Scientist: The binder covers a patch of a Desulfohalobiaceae thioredoxin made of several loops and the edges of nearby helices and a strand.

The target reads: MRTGEHGAEIKDLIASGVTLLDFSASWCGPCKAVEPVIEQLSQSYAGKAVIKKIDIDQHRDLAVQMGIQSVPTLIVFKDGQEKKRLIGAQSKDALQKALDAALS

The starting design, an 86-residue minibinder, reads: SRRRRRKLREFRRESDELLEEMEEDERELVRRQLRVFERYMEERPDGSVDEAVDEVDRFTEGLPMPVSDPFRDFMKLLERLREELQ

Here is the predicted structure of the unmutated complex.
Amino acid sequence: MRTGEHGAEIKDLIASGVTLLDFSASWCGPCKAVEPVIEQLSQSYAGKAVIKKIDIDQHRDLAVQMGIQSVPTLIVFKDGQEKKRLIGAQSKDALQKALDAALS
Amino acid sequence: SRRRRRKLREFRRESDELLEEMEEDERELVRRQLRVFERYMEERPDGSVDEAVDEVDRFTEGLPMPVSDPFRDFMKLLERLREELQ
Repeated sequence: MRTGEHGAEIKDLIASGVTLLDFSASWCGPCKAVEPVIEQLSQSYAGKAVIKKIDIDQHRDLAVQMGIQSVPTLIVFKDGQEKKRLIGAQSKDALQKALDAALS
Repeated sequence: SRRRRRKLREFRRESDELLEEMEEDERELVRRQLRVFERYMEERPDGSVDEAVDEVDRFTEGLPMPVSDPFRDFMKLLERLREELQ
């Protein structure tokens, strides 16, 4: 269901295929540690999955709708369904495993 | 300096006000961050605020950070202190 201009765009994005959303904030130190991993995964999963960073201060309604209680929180969707939710900073290996499971 | 001491007193006062708005688990996390910060500064009277904030960052490494408004405001307050006293 669409819930606003920005929320509707993200909801459309996760509706089909595999998507990784990285919920983060500018004040979040551990979120900075995840940034290079997200960049690497965006390159290696180009054409396979969509990977997008969501700033919770700029997308507060979406963060509430997704039940985000801490940052970083990373969520993998497949065809609109949440498949995996990872709390806190994550290794590249953990995120690869979550993405590959959704793609299999 | 006098400016440095004033800024540190203001930081602690504002932090204490934010603590009153937090849930207990968030409050305890912030209290631990303040203890790390203050211990560093006490052990090094001429130590830099930047280094003290680095010690807080090391303490929080790997921890999920709550998203409540008062917790966010504390984290922004800490970053502002670093910027003002570089």

Colleague: All structures and outcomes here are computed, so experiments might disagree. The binder's loop, through M65 and V67, forms backbone hydrogen bonds with target V71 and Q69. Its fourth helix lies against target W27 and forms salt bridges with target D57 and R60.

Scientist: Would the M65I, R72K variant bind weaker than the starting design, or stronger?

Colleague: Much weaker, by prediction, with no reliable placement. Binder M65 rested on target P30, and binder R72 touched target W27 and paired with target D57. Lysine keeps the charge, while branched isoleucine may crowd the backbone pairing, but their effects can't be separated.

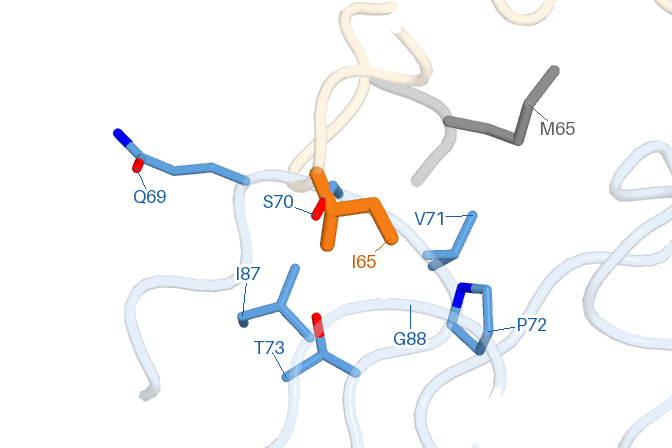
M65I overlaid on the earlier pose near target S70, V71 and P72, with the old side chain gray, the new orange and target residues blue. These views use one predicted model apiece and draw its polar contacts as dashes; a bond that most other predictions lack is treated as absent in the text.

Scientist: Is complex formation favoured or disfavoured by binder D57N with M65Y?

Colleague: Favoured, the predictions say, so this becomes the working design. Binder Y65 keeps the backbone bond and P30 contact and also reaches target W27 and C28, though binder V67 loses target V71. Position 57 makes no lasting contact either way, so the broader aromatic surface is the likelier explanation.

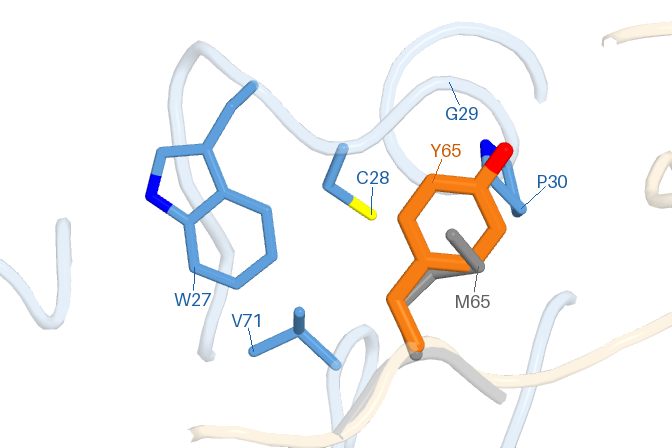
M65Y beside target W27, C28 and P30.

Scientist: For T60V with Y65Q, which way does binding move?

Colleague: Sharply downward in the model, leaving no dependable pose. Binder T60, in the third helix, only grazed target P30. Polar glutamine probably replaces the tyrosine ring poorly, though valine may contribute.

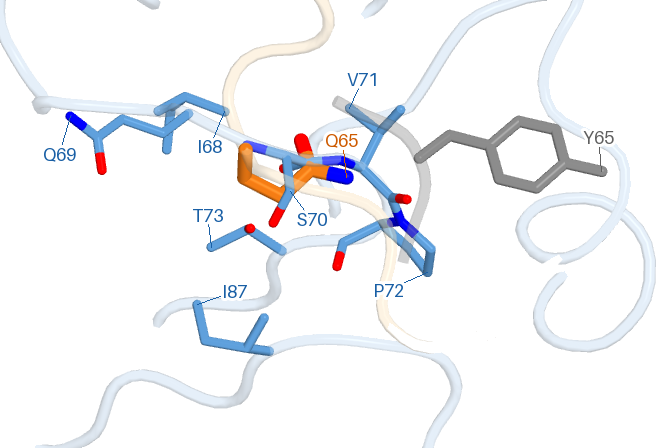
Y65Q overlaid on the earlier pose near target S70, V71 and P72.

Scientist: If I drop P66I with D69S, am I missing a better binder?

Colleague: No, predicted binding collapses, and the placement is uncertain. Binder P66 only brushed the target, but proline may brace the loop. Serine also lacks the charge that paired binder D69 with target R60.

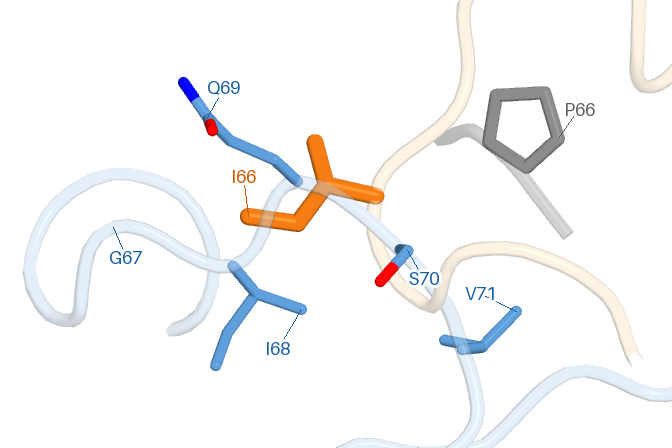
P66I overlaid on the earlier pose near target Q69 and S70.

Scientist: True or false: the V67L, M75F variant binds less tightly than the working design.

Colleague: True, far less tightly by prediction, with no convincing pose. Binder V67 nestled among target I56, I68, Q69 and S70, and binder M75 lay on target W27. Either larger replacement might overfill its space.

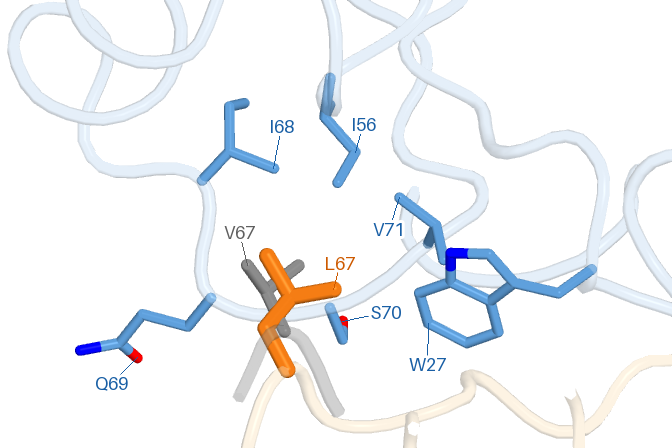
V67L near target I56, Q69 and S70.

Scientist: Does E61D with D69N leave the target bound more firmly?

Colleague: No, less firmly, as modelled. Neutral binder N69 only skims target R60, and loop position 61 loses its faint touch on target P30. New contacts from binder P64 to target G88 and binder V67 to target V71 apparently can't offset the missing salt bridge.

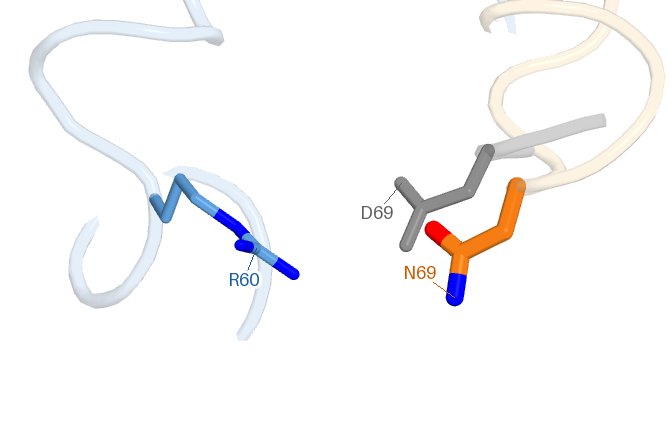
D69N beside target R60.

Scientist: Would P64S with V67T bind weaker or stronger?

Colleague: Probably neither; the predictions are roughly equal, and the working design stays. Binder position 64 gives up firm packing on target I87. Threonine, shaped like valine, keeps similar packing at 67 and adds hydrogen bonds to the target's I68 and Q69 backbone. Loss and gain may cancel.

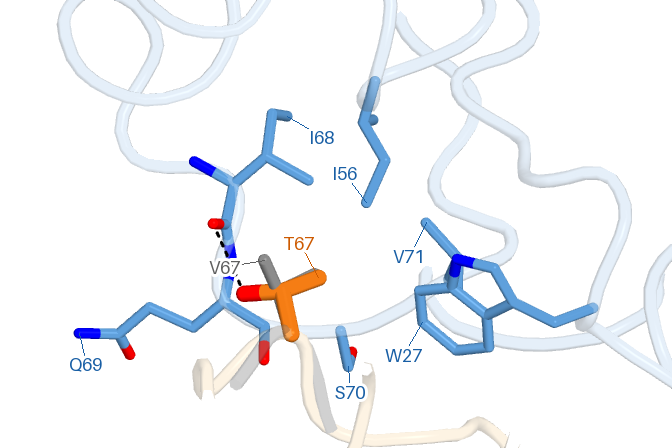
V67T beside target I56, I68 and Q69.

Scientist: Do F59A and R72V favour or disfavour the complex?

Colleague: They are predicted to favour it, and both join the working design. Binder V72 still touches target W27 and removes a positive charge near target R60, which plausibly eases repulsion. Binder K76 takes over the salt bridge to target D57, and binder V67 regains target V71. Position 59 has no stable target contact, but could act through the fold.

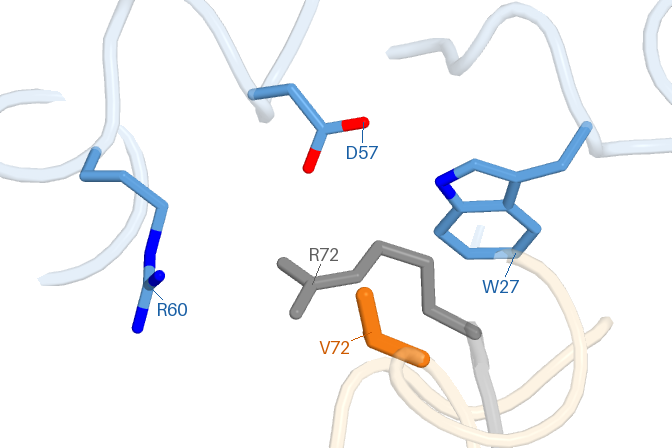
R72V beside target W27, D57 and R60.

Scientist: What direction does binding take with M75F and E79Y?

Colleague: Steeply downward, as computed. Binder F75 hardly reaches target W27, where methionine packed. Binder Y79 still meets that ring but loses glutamate's hydrogen bond to target S26. Both losses could matter.

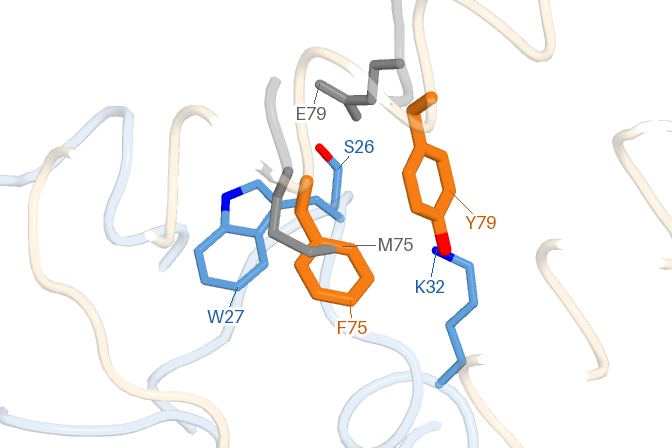
E79Y and M75F near target S26, W27 and K32.

Scientist: Would dropping N57A with Y65E cost me a better binder?

Colleague: No, expected binding falls a long way, without a trustworthy pose. Binder N57 only grazed target G29 and K32. Glutamate at 65 would put a charge against a largely nonpolar patch, the likelier trouble.

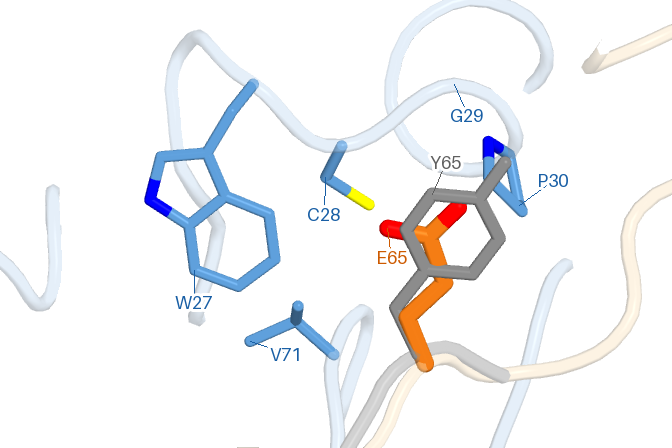
Y65E near target W27, C28 and P30.

Scientist: True or false: M75S with K76N binds less tightly.

Colleague: True, the model expects much looser binding and finds no clear placement. Both binder residues packed on target W27, and K76 paired with target D57. Short, neutral, polar replacements probably supply neither the cover nor the charge.

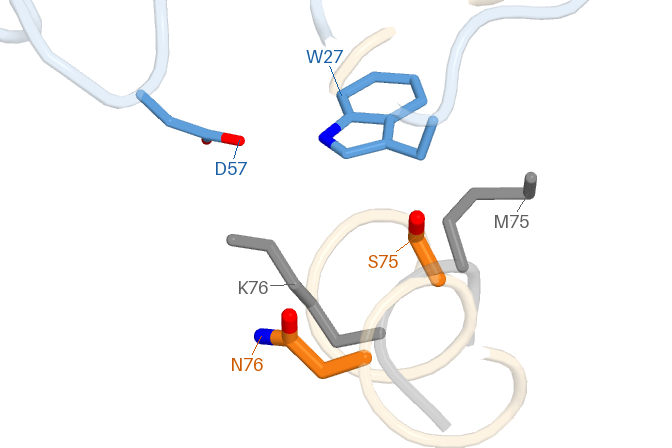
M75S and K76N overlaid on the earlier pose near target W27 and D57.

Scientist: Is the target held more firmly with P64L and V72W?

Colleague: No, far less firmly in the prediction, and the binder shifts. Binder position 64 moves from target I87 to S70, and position 72 leaves target W27 for I56, R60 and A63. Binder Q33 and F37 now meet W27, while binder F71 loses it and K76 loses its salt bridge. The added bulk may force this rearrangement.

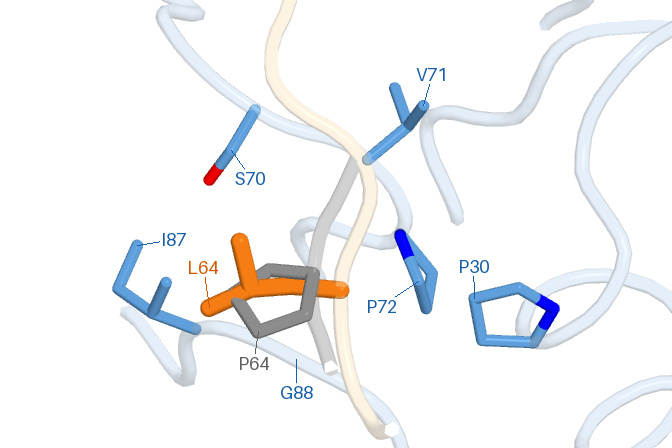
P64L near target S70, V71 and I87.

Scientist: Weaker or stronger with P66A and E79K?

Colleague: Much weaker, the model suggests. Binder A66 brushes the same residues as proline, while binder K79 loses both the hydrogen bond to target S26 and the packing on target W27. A looser loop might add to that.

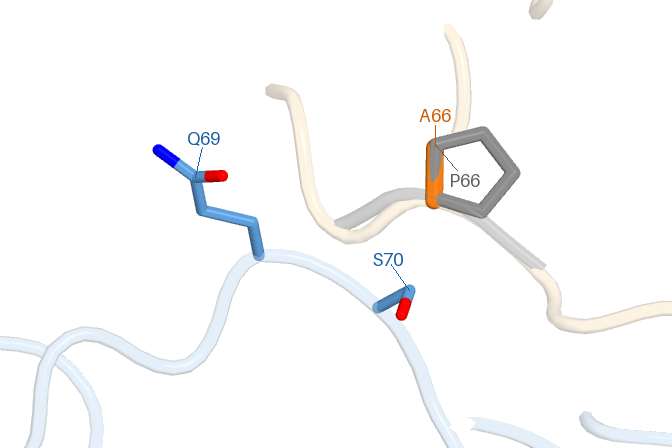
P66A beside target Q69 and S70.

Scientist: Is the complex favoured by E61S with P66D?

Colleague: It is strongly disfavoured in the prediction, with no settled pose. Both original binder residues touched the target only lightly, so contacts explain little. Loop shape may be responsible.

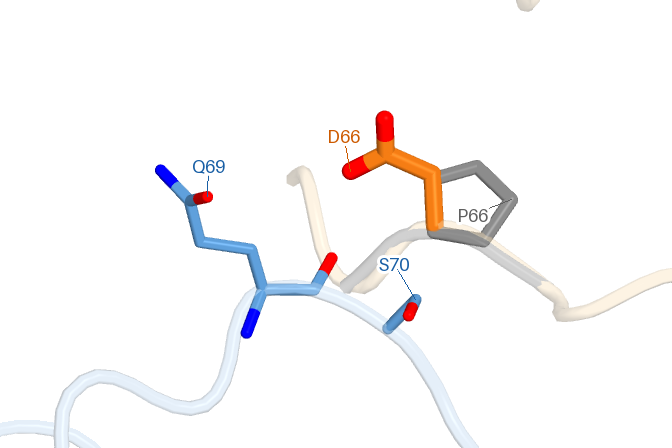
P66D near target Q69 and S70.

Scientist: Which way does binding go with Y65W and P66F?

Colleague: Far downward, by prediction. Binder W65 keeps tyrosine's contacts and adds target G29, while binder F66 remains peripheral. The contacts don't explain the decline; either an oversized ring or the missing proline might.

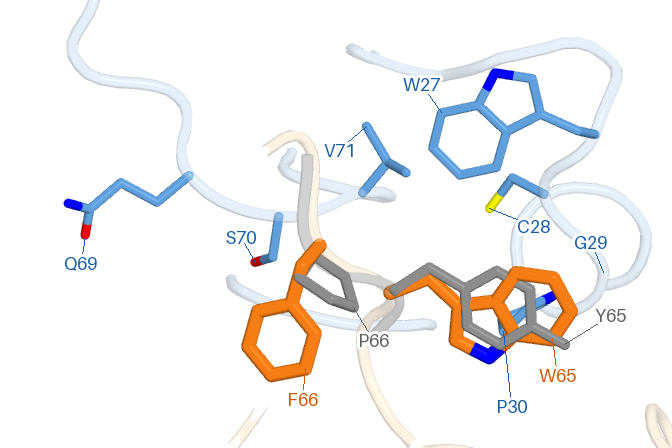
Y65W and P66F near target W27, P30 and V71.

Scientist: Would I miss a better binder by dropping E61D with P66K?

Colleague: No, modelled binding declines greatly. Binder D61 still grazes target P30, and binder K66 touches the target as lightly as proline did. Again, I suspect the loop's conformation.

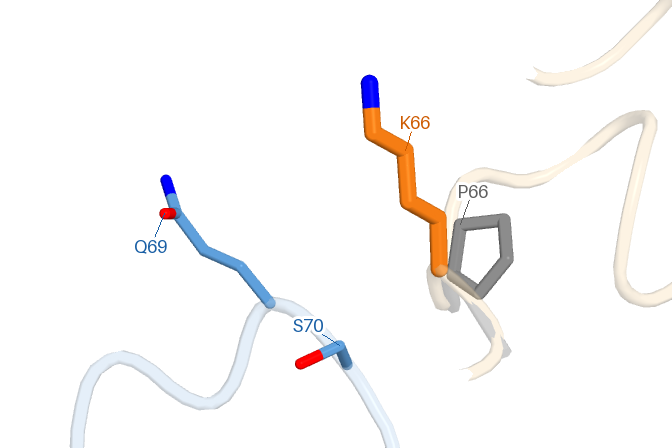
P66K beside target Q69 and S70.

Scientist: Which design comes out best overall?

Colleague: The one carrying D57N, F59A, M65Y and R72V, predicted to bind far better than the start, with a confidently modelled interface.

Its sequence reads: SRRRRRKLREFRRESDELLEEMEEDERELVRRQLRVFERYMEERPDGSVDEAVDEVNRATEGLPYPVSDPFVDFMKLLERLREELQ

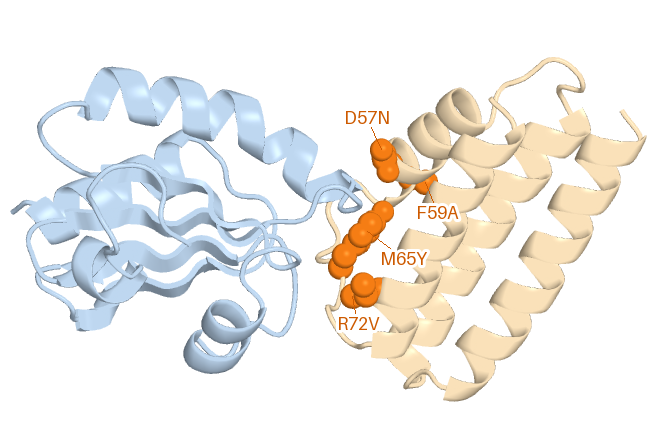
The final complex, with the target pale blue, the binder pale orange and side chains that differ from the start as orange spheres.

Scientist: So what does this target want from a binder?

Colleague: The predictions favour a loop that pairs its backbone with target Q69 and V71. It carries tyrosine at 65 over target W27, C28 and P30, proline at 66, and a compact branched residue at 67, valine or perhaps threonine.

On the fourth helix, they favour binder F71, a small nonpolar residue at 72 and flexible M75 around target W27. Binder D69, K76 and E79 supply polar partners for target R60, D57 and S26, respectively.

They argue against glutamine or glutamate at 65, replacing P66, bulky rings at 72 or 75, and removing those polar partners. Since substitutions came in pairs, each single-position preference remains an inference.